Engineer: The target is a ferredoxin from Pseudomonadota: MSIHKMIALHPDVGEDFNETLATAARHAMFCAEMCTSCGDACVAEAMDMAQCIRSCLDCADVCAATGRLAIRRTGQNIETLRLMLESCARVCELCAEECARHEHEHCRLCAEMCRECAADCRRAIPTVQ

The starting binder is a nanobody: QWQLVESGGGLVQAGGSLRLSCTASGRNFRVYSMGWYRQTAGNEREWVAYISYTGSTNYADSVKGRFTISRDNAKNTVYLQMNSLKPEDTAVYYCAAGAGDPGGGYDEDDYESWGQGTPVTVSS

How does it sit, numbering each chain sequentially?

Analyst: The structures, like every verdict on whether binding strengthens, weakens or holds, are computed rather than measured. The nanobody lies against a helical surface. In CDR1, R27 forms salt bridges with target E116 and D120, and R30 with target E105 and E112. Binder N28 and Y32 hydrogen-bond to this acidic patch, while V31 rests against target E112 and M113. In CDR2, Y53 covers target F30 and M34. In CDR3, A99 touches target H27, D109 and D110 reach the target's N-terminal end, and the binder's own E112 engages target R26 and H27.

Engineer: What does Y53L do to the binder?

Analyst: Predicted affinity is lower than for the starting design. Leucine may be too small to replace the ring lying against target F30 and M34, though the variant cannot be placed reliably.

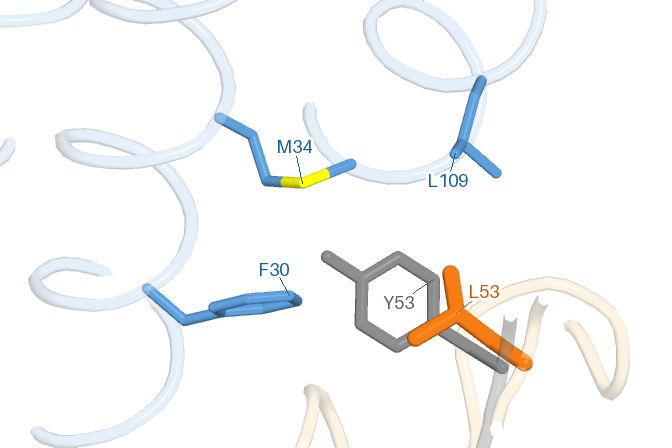
Binder edit Y53L, with the old side chain gray, the new one orange, and target F30, M34 and L109 blue. Each close-up shows one of several predicted models, with close polar atoms joined by dashes; the text follows the consensus of the predictions, so the two can differ.

Engineer: And Y53R?

Analyst: This is also predicted to be damaging. Its pose is uncertain, but a flexible, charged side chain plausibly suits hydrophobic target F30 and M34 less well than tyrosine.

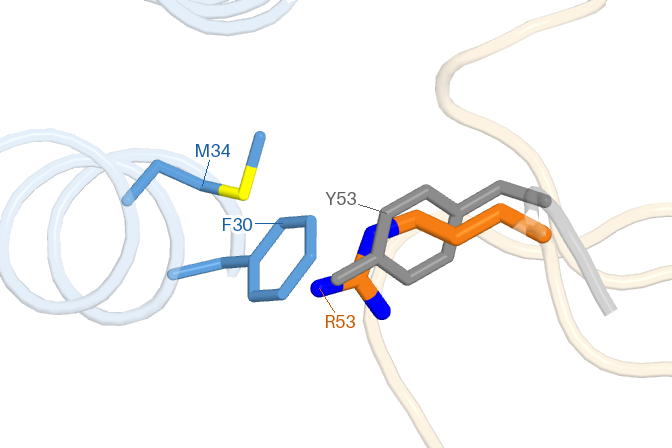
Y53R beside target F30 and M34.

Engineer: What about R27H in CDR1?

Analyst: Predicted affinity decreases. Histidine is shorter and mostly neutral, so it probably cannot keep arginine's salt bridges to target E116 and D120. No dependable pose confirms that.

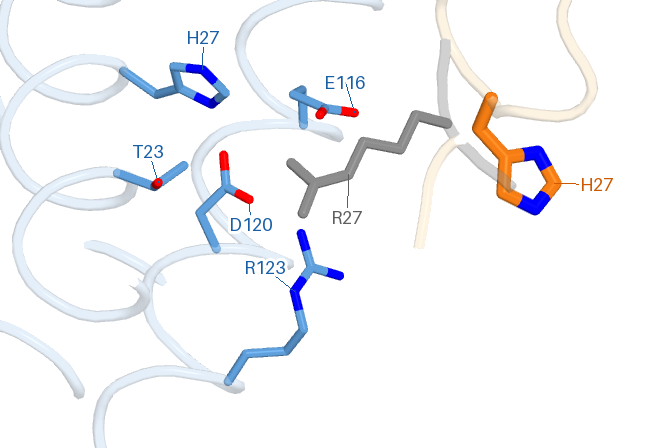
R27H with target E116, D120 and R123.

Engineer: How does A99V in CDR3 fare?

Analyst: Predicted affinity increases. Alanine touches only target H27, whereas valine also reaches F30 and M113. Its extra methyl groups appear to fill a largely hydrophobic space. This variant becomes the best design so far, and the next edit builds on it.

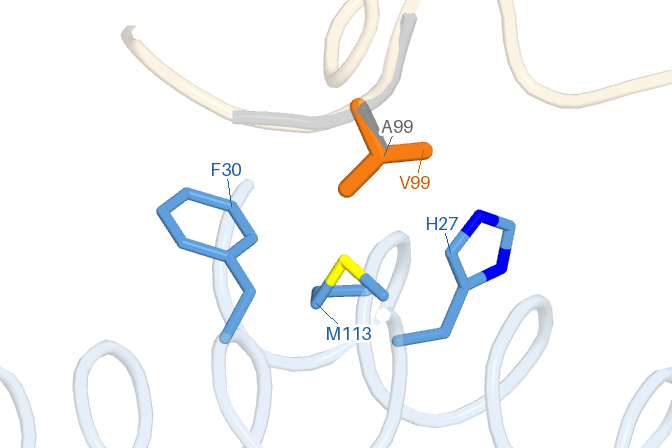
A99V among target H27, F30 and M113.

Engineer: What happens with N58E?

Analyst: It is predicted to be tolerated, with about the same result as the best design so far. Neither residue at this CDR2 position contacts the target consistently, which may explain the indifference. The edit is not kept.

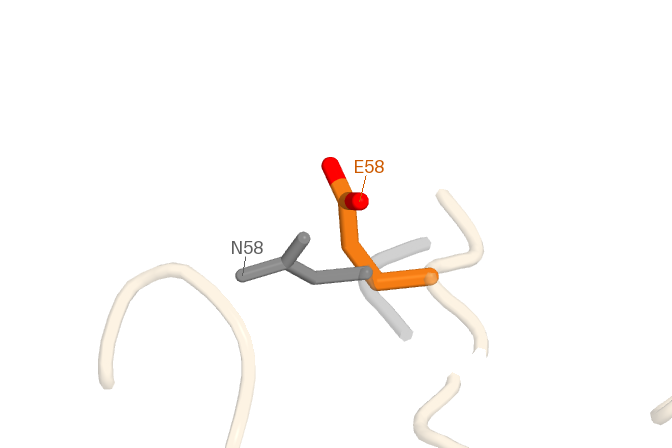
N58E, with no target residue near enough to show.

Engineer: And R27W+Y53G?

Analyst: Predicted affinity is far lower, and no reliable pose emerges. The variant gives up both the arginine paired with target E116 and the ring covering target F30 and M34. Either loss could matter, and their shares cannot be separated.

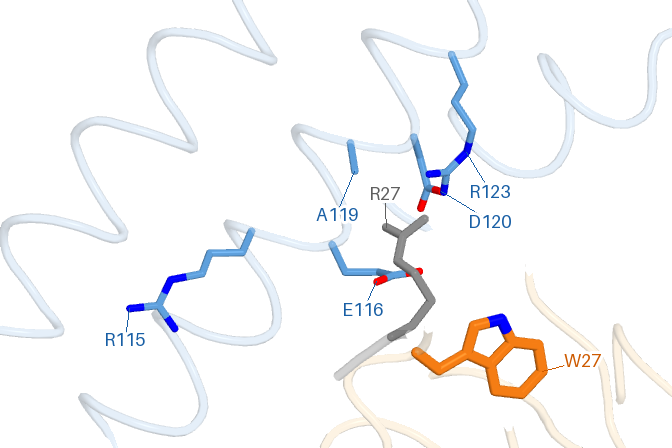
R27W near target E116, D120 and R123.

Engineer: What does V31I do?

Analyst: Predicted affinity is essentially unchanged. Isoleucine keeps valine's contacts with target E112 and M113 and adds E116. However, binder Y53 loses target M34, and binder D110 loses its hydrogen bond to the target M1 backbone. The gain and losses may cancel, and valine stays.

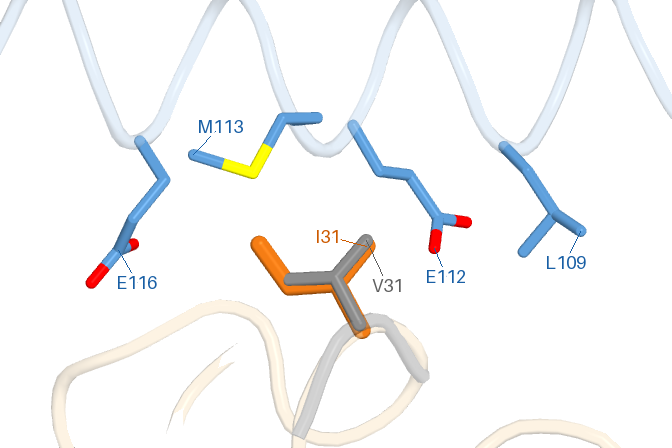
V31I with target E112, M113 and E116.

Engineer: How about D109Y+E112H in CDR3?

Analyst: The pair is strongly disfavored by the calculation. Beforehand, binder D109 hydrogen-bonds through its backbone to target S2, while binder E112 forms a salt bridge with target R26 and a hydrogen bond with H27. The new contacts are unresolved, but removing two acids probably weakens the charge match here.

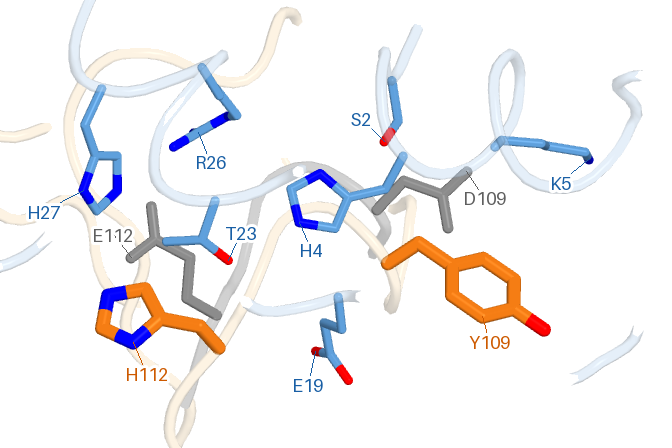
D109Y+E112H with target S2, K5, R26 and H27.

Engineer: And V31D+D107W?

Analyst: Predicted affinity decreases sharply, with no trustworthy pose. Aspartate would put negative charge where valine lies against target E112 and M113. Tryptophan adds bulk where binder D107 only grazes target M1. Either could be responsible.

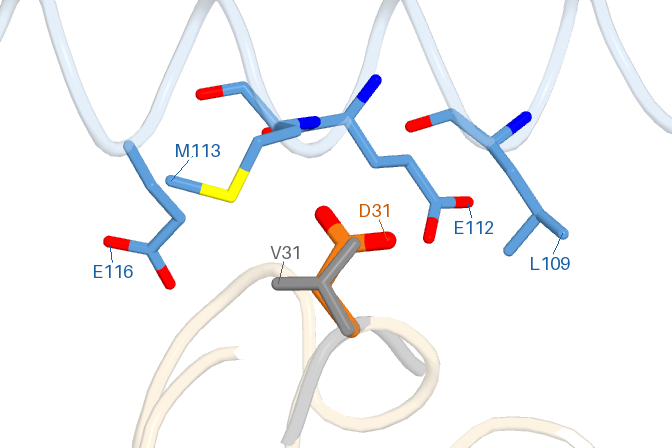
V31D, overlaid on the earlier design's pose, near target E112, M113 and E116.

Engineer: What if the binder takes E112F alone?

Analyst: Predicted affinity is lower. Phenylalanine still touches target H27, but the hydrogen bond to it and the salt bridge to target R26 disappear. Binder V99 also loses target M113. Packing alone seems a poor substitute for the carboxylate.

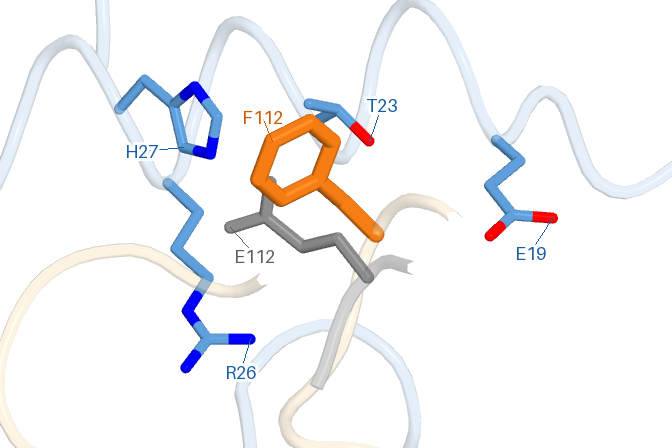
Binder E112F beside target R26 and H27.

Engineer: What comes of G100H?

Analyst: It is predicted to be damaging. Glycine just brushes target F30, and histidine makes only glancing contact with target R26 and F30. Meanwhile, binder D101 ends up near target E33, so the edit may introduce repulsion while adding little packing.

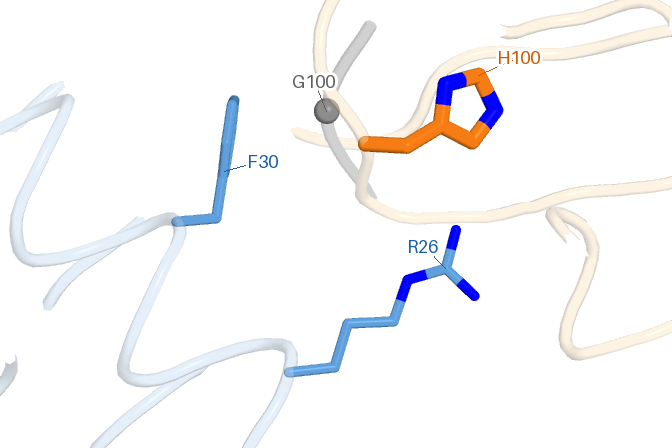
G100H next to target R26 and F30.

Engineer: And V31R+E112H?

Analyst: Predicted affinity is much lower, and the binder's placement is uncertain. The acid that pairs with target R26 is removed again, while a long arginine replaces the compact valine against target E112 and M113. Lost charge pairing and crowding are both plausible.

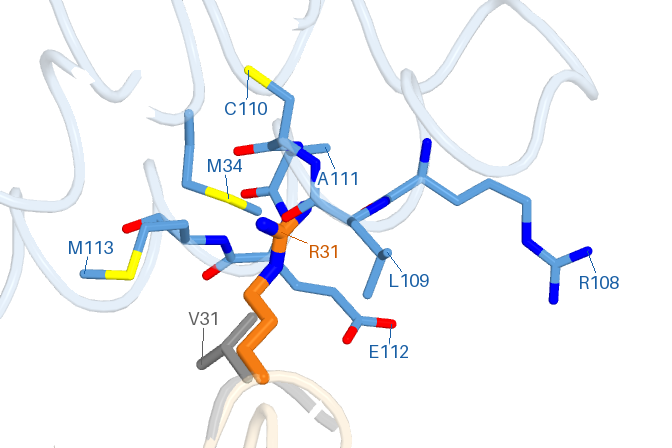
V31R, superimposed on the earlier design's pose, with target L109, E112 and M113.

Engineer: What does R30A change?

Analyst: Predicted affinity stays about level. Alanine still touches target E112 but gives up the salt bridges to target E105 and E112, and binder Y53 loses target M34. Relief from the nearby positive charge of target R108 may compensate. The edit is not carried forward.

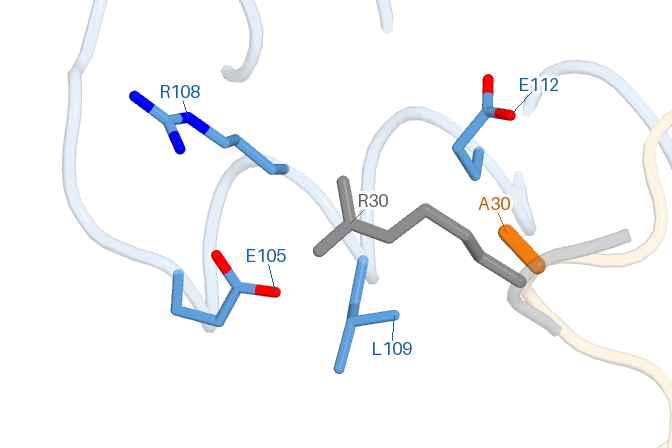
R30A facing target E105, R108, L109 and E112.

Engineer: How does Y32R+Y111W fare?

Analyst: It is predicted to be advantageous and becomes the best design so far. Where Y32 rests against target E116, R32 forms a salt bridge. Binder R27 loses its packing and salt bridge with E116, and binder N28 loses its backbone hydrogen bond there. Position 111 has no stable target contact before or after. R32 may be the better-placed partner for that acid, but neither edit is isolated, so neither gets sole credit. Both join A99V.

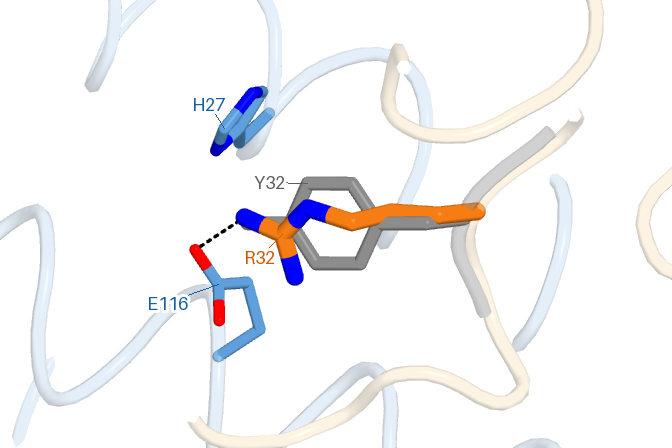
Y32R with target H27 and E116.

Engineer: What about N28D on that design?

Analyst: Predicted affinity decreases. Asparagine touches target E112 and E116 and hydrogen-bonds to the latter. Aspartate still touches E116 but loses the bond and brings negative charge close to both acids. That likely outweighs a new contact between binder V31 and target L109.

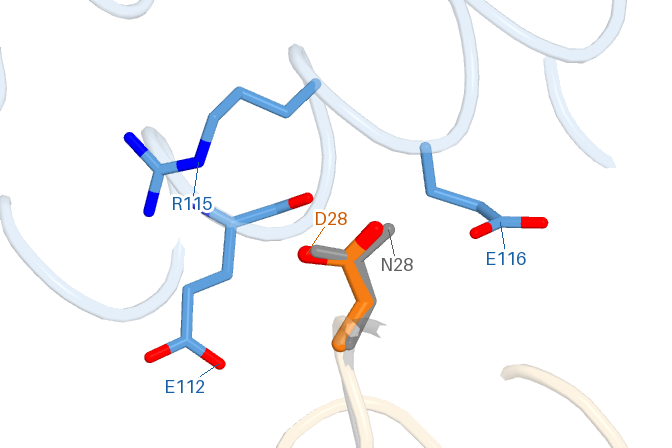
N28D near target E112, R115 and E116.

Engineer: And R32S+E112M?

Analyst: This is predicted to be severely damaging. No convincing pose is available, but the neutral replacements cannot form the salt bridges from binder R32 to target E116 and from binder E112 to target R26. The hydrogen bond to target H27 probably goes too.

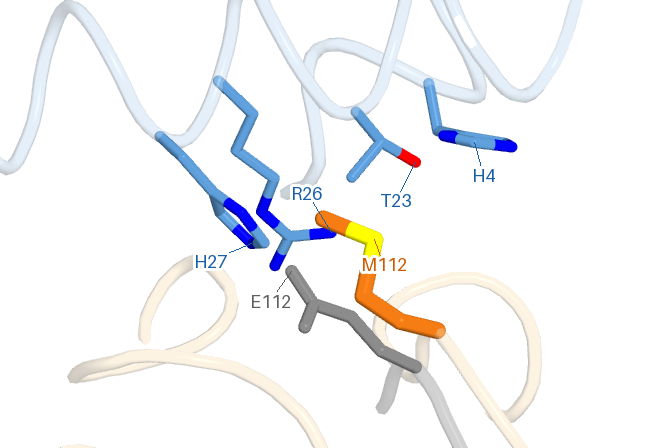
Binder E112M with target T23, R26 and H27.

Engineer: What happens with R30I+Y53L?

Analyst: Predicted affinity is lower. Isoleucine keeps contact with target E112 and adds L109, but loses the E105 salt bridge. Leucine retains only target L109, dropping tyrosine's contacts with F30 and M34. Since Y53L alone is disfavored in the starting design and R30A is tolerated, the missing ring is the likelier cause.

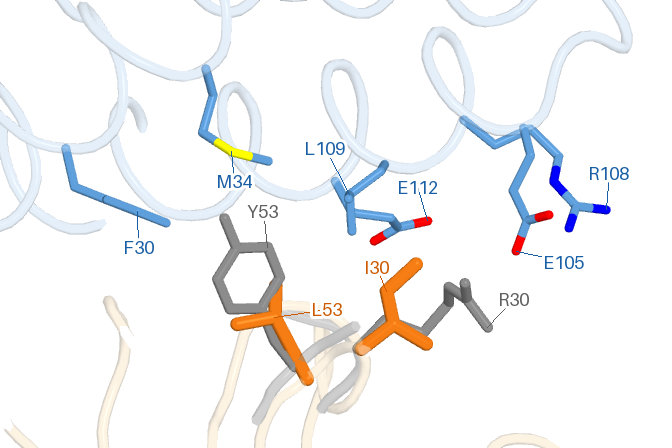
R30I+Y53L with target F30, M34, E105 and L109.

Engineer: And G98A?

Analyst: It is favored by the calculation and is kept. Glycine has no lasting target contact, and alanine only skims target R26, so contacts do little to explain the gain. Alanine might restrict CDR3 to a useful shape.

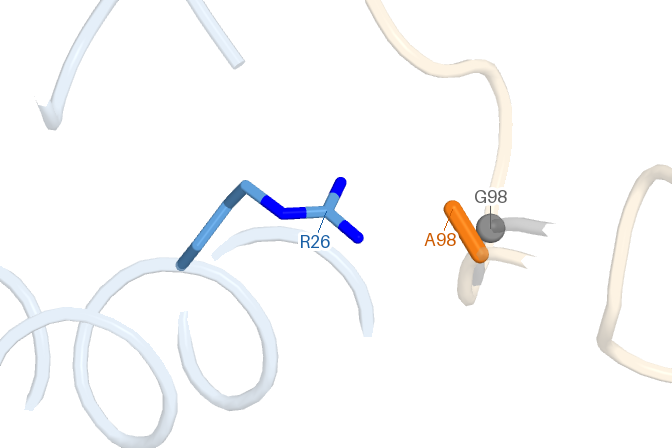
G98A beside target R26.

Engineer: Which design is best overall?

Analyst: The one carrying Y32R+G98A+A99V+Y111W: QWQLVESGGGLVQAGGSLRLSCTASGRNFRVRSMGWYRQTAGNEREWVAYISYTGSTNYADSVKGRFTISRDNAKNTVYLQMNSLKPEDTAVYYCAAAVGDPGGGYDEDDWESWGQGTPVTVSS

Its predicted affinity is far higher than the starting design's, with moderate confidence in the modelled interface.

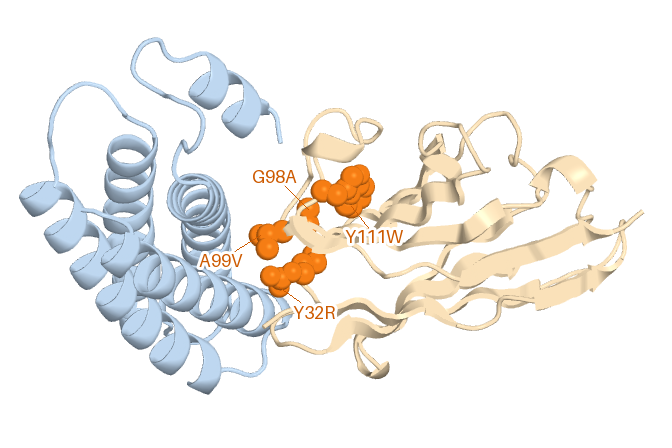
The final complex, with the target pale blue, the binder pale orange and the side chains that differ from the start as orange spheres.

Engineer: What does this target want from a binder?

Analyst: The predictions favor a hydrophobic center flanked by matched charges. Centrally, they favor binder V99 against target H27, F30 and M113, aromatic Y53 over target F30 and M34, and valine or isoleucine at binder position 31. On the acidic flank, target E116 takes a salt bridge from binder R32 and a hydrogen bond from neutral N28. On the other, binder E112 supplies the carboxylate for target R26 and H27, while binder D107 and D110 meet target K5 and M1.

Alanine is favored at binder position 98, whereas W111 is supported only together with R32. Positions 30 and 58 show some latitude. The calculations argue against removing the ring at binder position 53 or the acid at 112, putting histidine at 100, and placing negative charge beside the target's acidic patch.